Client: The target is the C-terminal domain-containing protein of the GreA/GreB transcription elongation factor family from Colwelliaceae, possibly just one domain of it.

Target sequence: MKKPKLIISHEDYDGLHSMIENEEFAPSHALLIDELERAKTVDKVKLPSNVVRMNSTVTFTMLSTQKTFALKLVYPKDTKETGTLSILTPVGSALIGLSIGQEIEWPLGNSKTTIVHIDSIEYSE

Starting nanobody: QLQLVESGGGLVQAGGSMRLSCAASRNDGIYSMGWHRQAPGKQRELVAKIYESSTDYADSVKGRFTISRDNTKNTVYLQMNSLKVEDTAVYYCAALFIFSEHPYWGQGTQVTVSS

Modelled complex:
Amino acid sequence: MKKPKLIISHEDYDGLHSMIENEEFAPSHALLIDELERAKTVDKVKLPSNVVRMNSTVTFTMLSTQKTFALKLVYPKDTKETGTLSILTPVGSALIGLSIGQEIEWPLGNSKTTIVHIDSIEYSE
Amino acid sequence: QLQLVESGGGLVQAGGSMRLSCAASRNDGIYSMGWHRQAPGKQRELVAKIYESSTDYADSVKGRFTISRDNTKNTVYLQMNSLKVEDTAVYYCAALFIFSEHPYWGQGTQVTVSS
């Protein structure tokens, strides 16, 4: 299943690409790699504030359970016990580039447990 | 706390069949389940994985092994047919949660195929 073309800042593109190239990752990360290969990069100031990016805090709802989460999307090295969501997790990789109000199924599934709704996005600076 | 309980395994003659089972103690948020194996002196390798309606198999087992899932029991099965001596290994169940970077692993079960 394909997301729409990813629109991402030059800075986040470089960081994600470097992370993937420098890691021995399993084929399970192929969807994130495919997204990056199809991505359009823009200047950070041109990326709309309503789009999920690295280091943003995303409030989202899992529609199958109606549970709501507020987690900061981070690189693996910045993962904490609570409050963060690594880009390498299935949910994390599905969130990057989505906009407020958007819904998406997981890249590999159509079950209700894989449908996510983006409620709000917040970041500093 | 997730627990993966593996069953099955044991000794079988080449050409025989065997079924492995893996039950997960919970099902909420499981993205994928599957089987890996590790033969003596070798690295652990993927055997079969199931996620949503999709399956992946290692080339060496295609056509001989079938992975399936009982969604009501949080259980994944590996049906192994036409077993070869080369299939001898410790077989591990793995489950990846949607919020986890890394799979959880079972304790492993030995499969020994004799000629």

What is the site like?

Consultant: It centres on a hydrophobic patch of target F60, F69, L71, L85 and V91, beside P90 and W106. In the binder's CDR3, F99 covers the patch, I98 makes a backbone hydrogen bond with target V91, and E101 hydrogen-bonds to target S86. All structures and binding changes here are computed, not measured. Each candidate is compared with the parent, the best design so far.

Client: What do E52G and S100E do to the binder?

Consultant: Together they are predicted to boost binding, so this candidate becomes the parent. Position 52 in CDR2 and position 100 in CDR3 only graze the target, before and after. The gains appear in CDR1, where N27 meets target N110 and I30 forms a backbone hydrogen bond with target G109. Removing the glutamate at 52 may let that target loop approach, but neither substitution is isolated.

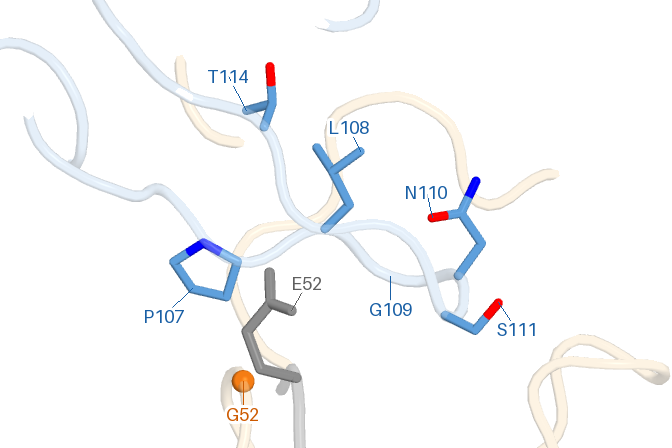
E52G is shown near target P107 to S111, with the old side chain gray, the new residue orange and the target blue. Dashes in these pictures mark polar contacts in a single prediction; the text counts only contacts that most of the models share.

Client: How about G29N, I98S and E101P?

Consultant: The set is predicted to be harmless but no improvement, and the parent stays. Binder S98 keeps the backbone bond and trades packing against target M62 and V91 for a hydrogen bond to W106. P101 loses the bond to target S86, N29 merely brushes target M62, and N27 leaves target N110. Gains and losses may cancel.

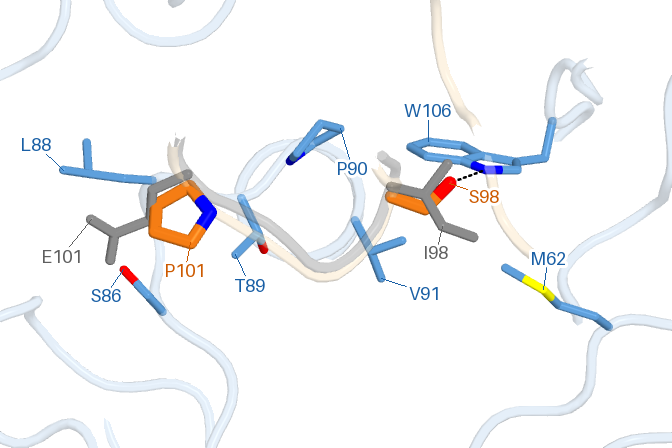
I98S and E101P are shown with target M62, S86, L88, V91 and W106.

Client: And F99H?

Consultant: This candidate is expected to be a much weaker binder. The parent's F99 nestles among target F60, M62, F69, L71, L85 and V91, whereas histidine yields no reliable bound structure. Its smaller, more polar ring probably suits those greasy surroundings poorly.

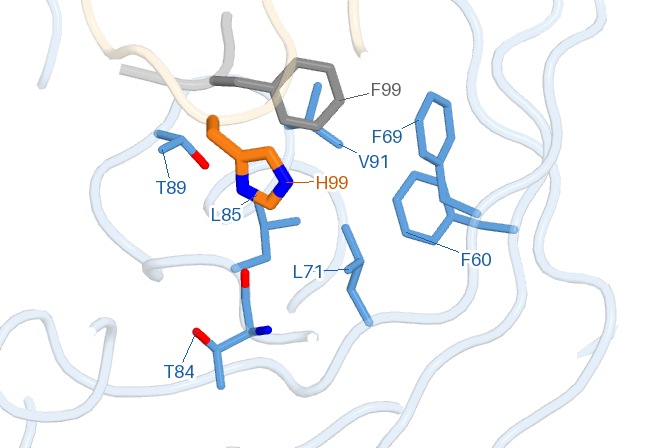
F99H is shown among target F60, F69, L71, L85 and V91.

Client: What happens with L96I, F97L and E101P?

Consultant: They are predicted to diminish binding. Binder position 96 still rests against target P27 and P90, and 97 remains peripheral. Proline at 101 lies against target L88 and T89 but cannot replace the hydrogen bond to S86. Since E101P also appears in a neutral candidate, it cannot simply take the blame.

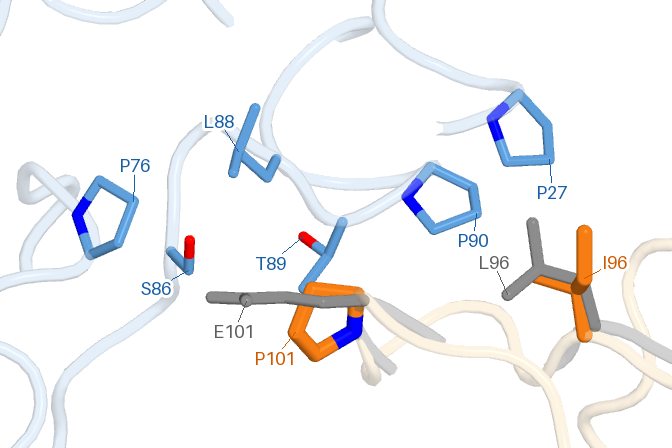
E101P and L96I are shown with target P27, S86, L88, T89 and P90.

Client: What about E101D alone?

Consultant: It is predicted to be very harmful. Aspartate keeps the charge and the hydrogen bond to target S86, but no longer packs against that serine, and binder N27 loses target N110. Being one methylene shorter, it may pull CDR3 out of position to make the bond, though the contact changes look small for such a drop.

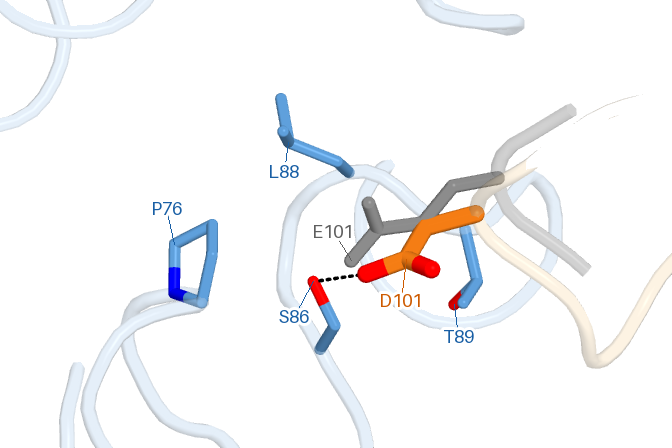
E101D is shown beside target P76, S86, L88 and T89.

Client: How do N27I, G52N and E100M fare?

Consultant: They make a poorer predicted binder. Binder I27 has only a glancing contact with target N110, N52 now presses on target P107, and M100 stays marginal. The looser CDR1 contact or the added bulk at 52 could be responsible.

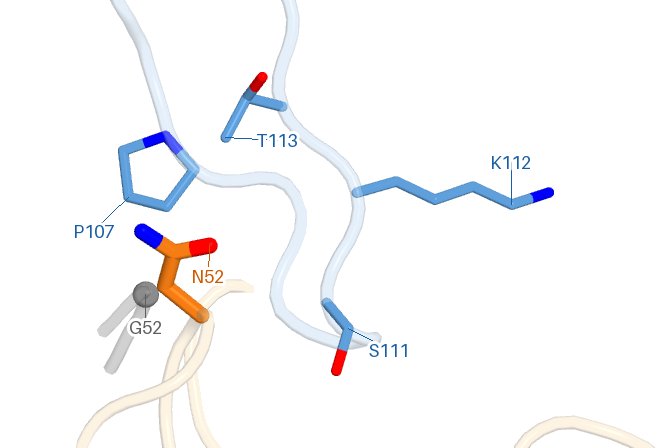
G52N is shown near target P107, S111, K112 and T113.

Client: What does F99Q do?

Consultant: It is predicted to diminish binding sharply. The complex can no longer be modelled with confidence. Glutamine is flexible and polar, and presumably cannot replace the broad nonpolar face that phenylalanine offers the target's patch.

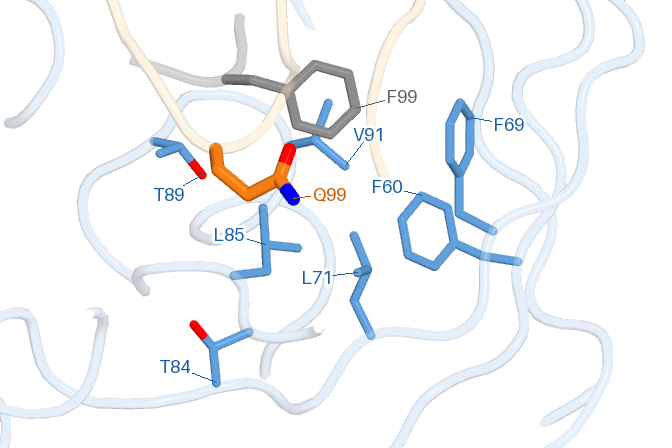
F99Q is shown among target F60, F69, L71, L85 and V91.

Client: And L96I, I98A and E100Y together?

Consultant: The candidate is expected to bind about as well as the parent, which stays. Binder A98 keeps its backbone bond to target V91 and its contact with W106, while giving up packing on target M62 and V91. Positions 96 and 100 keep their partners, and N27 loses target N110. A large side chain at 98 seems dispensable, although opposing effects could be hidden here.

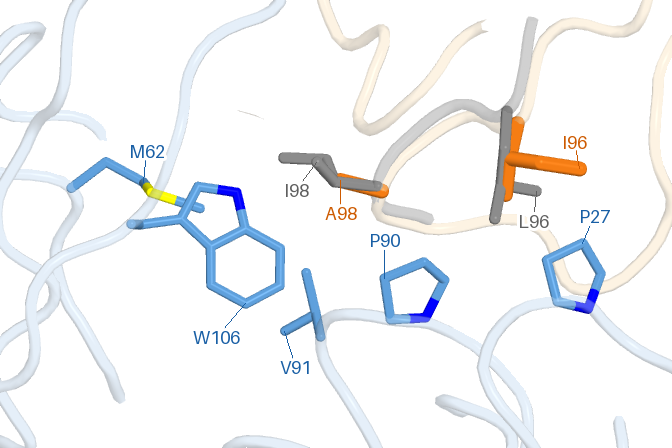
I98A and L96I are shown with target P27, M62, P90, V91 and W106.

Client: What about Y31E with E101L?

Consultant: The pair is predicted to be severely harmful, leaving no trustworthy pose. In the parent, Y31 in CDR1 lies against target P90 and W106, and E101 bonds to target S86. One substitution puts a charge against nonpolar rings and the other removes a hydrogen-bonding group, so either could matter.

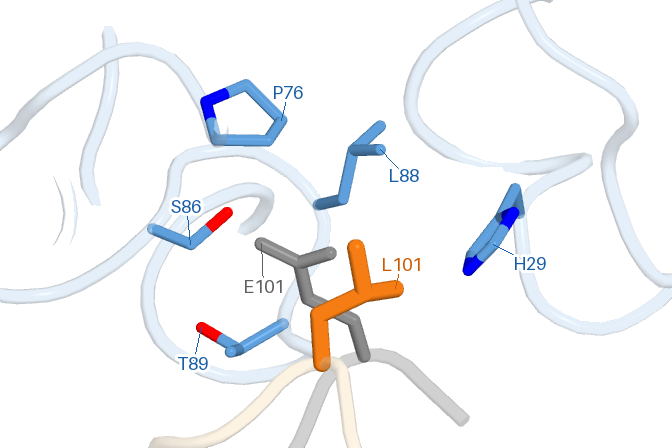
E101L is shown beside target P76, S86, L88 and T89.

Client: What does L96I do by itself?

Consultant: It gives a poorer predicted binder. Both isomers touch target P27 and P90, so the contacts don't explain the loss. Isoleucine branches closer to the backbone, which may fit this part of CDR3 less comfortably.

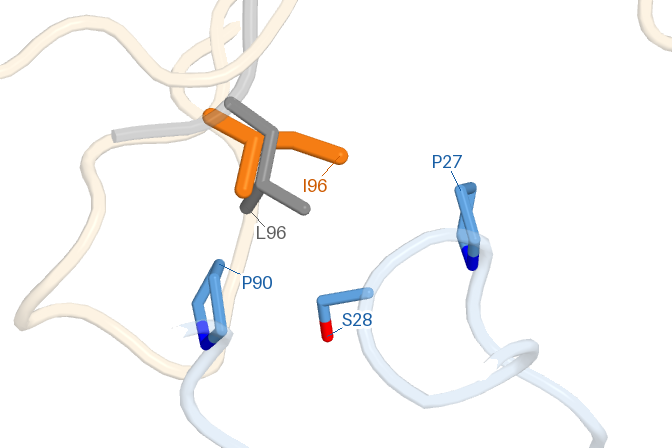
L96I is shown next to target P27, S28 and P90.

Client: And Y31F, L96I and E101D?

Consultant: This candidate is expected to be a weaker binder. Binder F31 adds target P107 to its contacts, I96 loses target P90, and N27 loses target N110. D101 bonds to target S86 and packs against S86, L88 and T89. The drop is milder than with E101D alone, suggesting that the cost of aspartate depends on the accompanying substitutions.

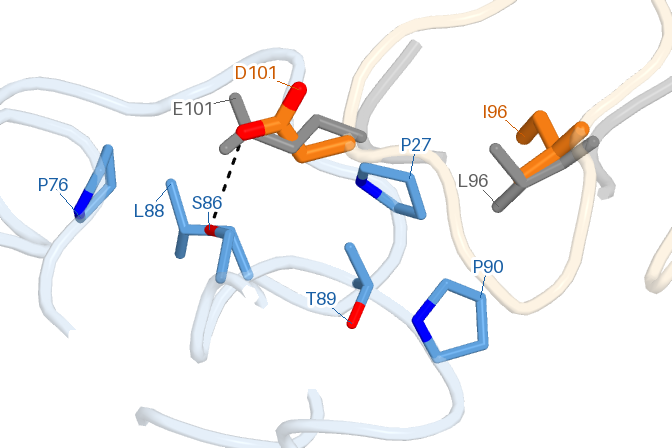
E101D and L96I are shown with target P27, S86, L88, T89 and P90.

Client: How about Y51V and E100Y?

Consultant: They are predicted to diminish binding greatly, and no dependable complex emerges. In the parent, Y51 in CDR2 only skims target P107, and E100 skims target T89 and P90, so direct contacts explain little. E100Y is tolerated in another combination, which casts suspicion on Y51V, perhaps through lost support for the binder's loops.

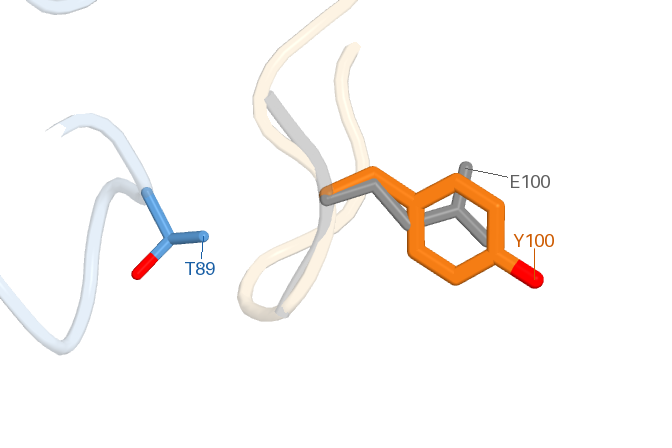
E100Y is shown beside target T89.

Client: What about I98A on its own?

Consultant: It is predicted to be helpful, and this candidate becomes the parent. Alanine retains the backbone bond to target V91 and the contact with W106, shedding side-chain packing on target M62 and V91. Binder N27 loses target N110, but framework R69 gains a hydrogen bond to target S111. The smaller residue may let the binder settle more favorably. In the earlier neutral trio, this benefit may offset L96I.

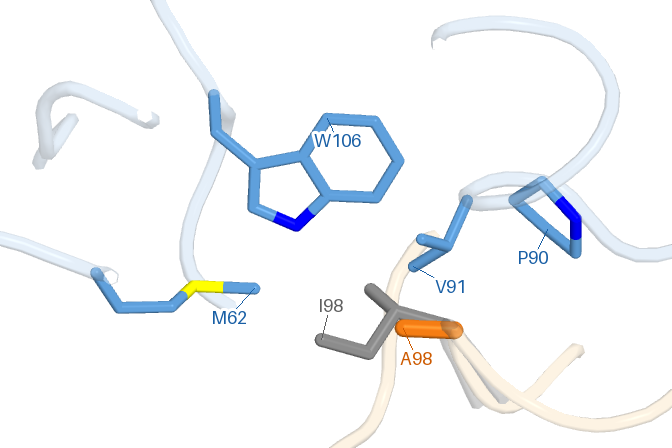
I98A is shown with target M62, P90, V91 and W106.

Client: And F99I?

Consultant: The result is a far poorer predicted binder. Phenylalanine's packing across the target's patch gives way to no convincing placement at all. Isoleucine is hydrophobic too, so the patch appears to need the ring's size and flat shape as well.

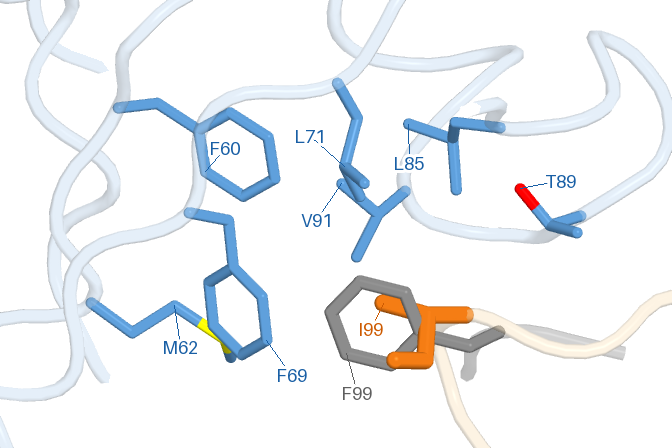
F99I is shown among target F60, M62, F69, L71, L85 and V91.

Client: What do I30L, Y31F and A98S do?

Consultant: This candidate is expected to be a stronger binder, and all three carry forward into the parent. Where I30 in the preceding parent hardly reaches target G109, L30 packs against it and makes a backbone hydrogen bond. F31 keeps target P90, W106 and P107, so the tyrosine hydroxyl seems unnecessary. S98 stays small while adding a hydrogen bond to target W106, and binder R69 now packs against target S111. No single substitution can claim the credit.

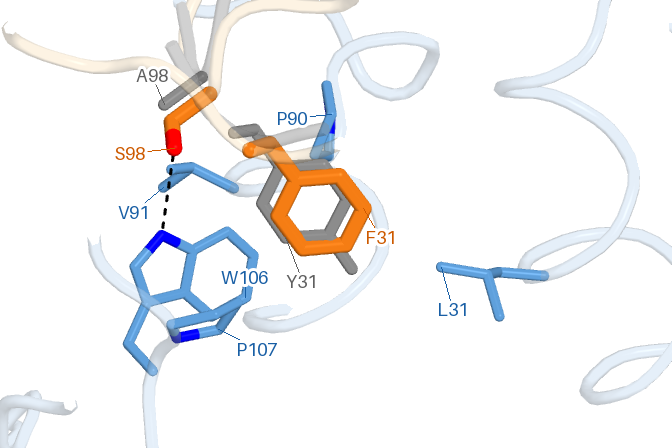
Y31F and A98S are shown with target P90, V91, W106 and P107.

Client: How do L96V and S98Y fare?

Consultant: They are predicted to be very harmful. Binder Y98 adds packing on target M62, P90 and V91 but forfeits the hydrogen bond to W106. V96 exchanges target S28 for P27, while framework H36 loses target P27. The bulky tyrosine may wedge the surfaces apart, and valine shares isoleucine's early branching. Touching more residues need not mean a better fit.

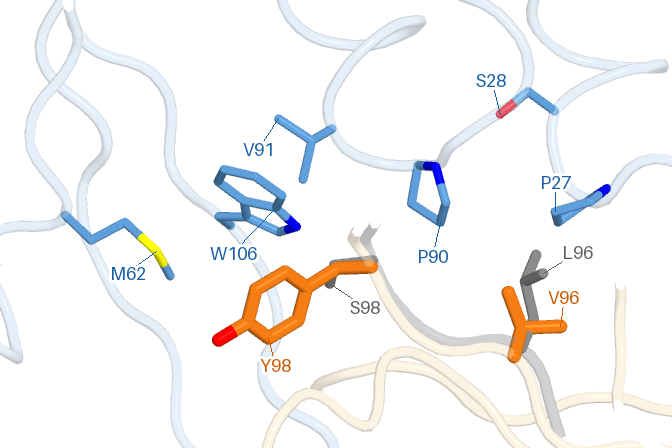
S98Y and L96V are shown with target P27, S28, M62, P90, V91 and W106.

Client: And S98A with F99Y?

Consultant: That candidate is expected to be a much weaker binder. Binder Y99 retains only target L85 and V91, losing F60, M62, F69 and L71. A98 loses target W106, H36 loses target P27, and binder H102 picks up target F25. Alanine at 98 serves an earlier parent well, so the likelier cause is the tyrosine hydroxyl, which is costly to bury in a nonpolar patch.

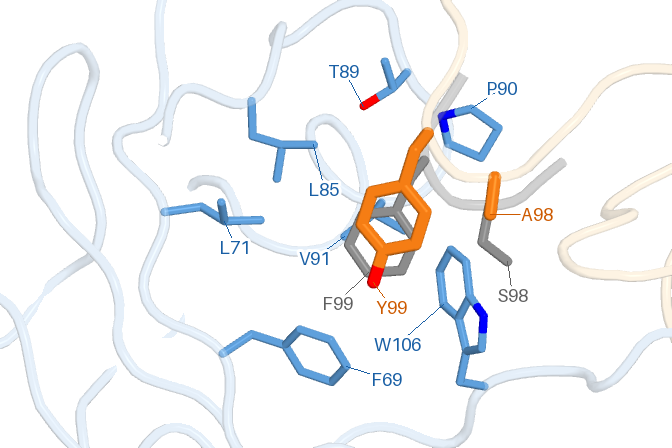
F99Y and S98A are shown with target F69, L71, L85, V91 and W106.

Client: Which design comes out best overall?

Consultant: The one carrying I30L, Y31F, E52G, I98S and S100E relative to the start. It is a far better predicted binder than the starting nanobody, with a confidently modelled interface.

Its sequence: QLQLVESGGGLVQAGGSMRLSCAASRNDGLFSMGWHRQAPGKQRELVAKIYGSSTDYADSVKGRFTISRDNTKNTVYLQMNSLKVEDTAVYYCAALFSFEEHPYWGQGTQVTVSS

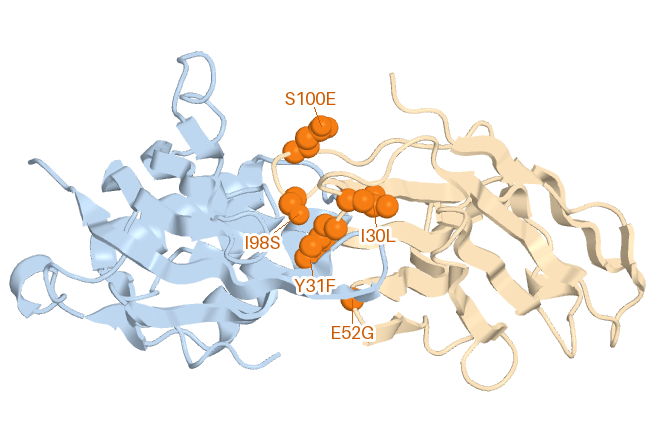
The whole final complex is shown with the target pale blue, the binder pale orange and the side chains that differ from the start as orange spheres.

Client: So what does this target want from a binder?

Consultant: Above all, the predictions favor phenylalanine at binder position 99, set into the hydrophobic patch. Beside it they favor a small residue at 98, alanine or serine, with its backbone bonded to target V91 and serine also bonding to target W106. Leucine is preferred at 96, against target P90, and glutamate at 101, reaching target S86 and L88.

In CDR1, they favor an aromatic ring at 31 against target P90, W106 and P107, and a backbone bond from 30 to target G109. Framework H36 adds contact with target P27, while binder R69 and N71 hydrogen-bond to target S111. Binder Y51 and G52 are worth keeping, though that evidence comes from combined substitutions.

The predictions argue against histidine, glutamine, isoleucine or tyrosine at 99, beta-branching at 96 and aspartate at 101, and less directly against a bulky ring at 98 or a negative charge at 31.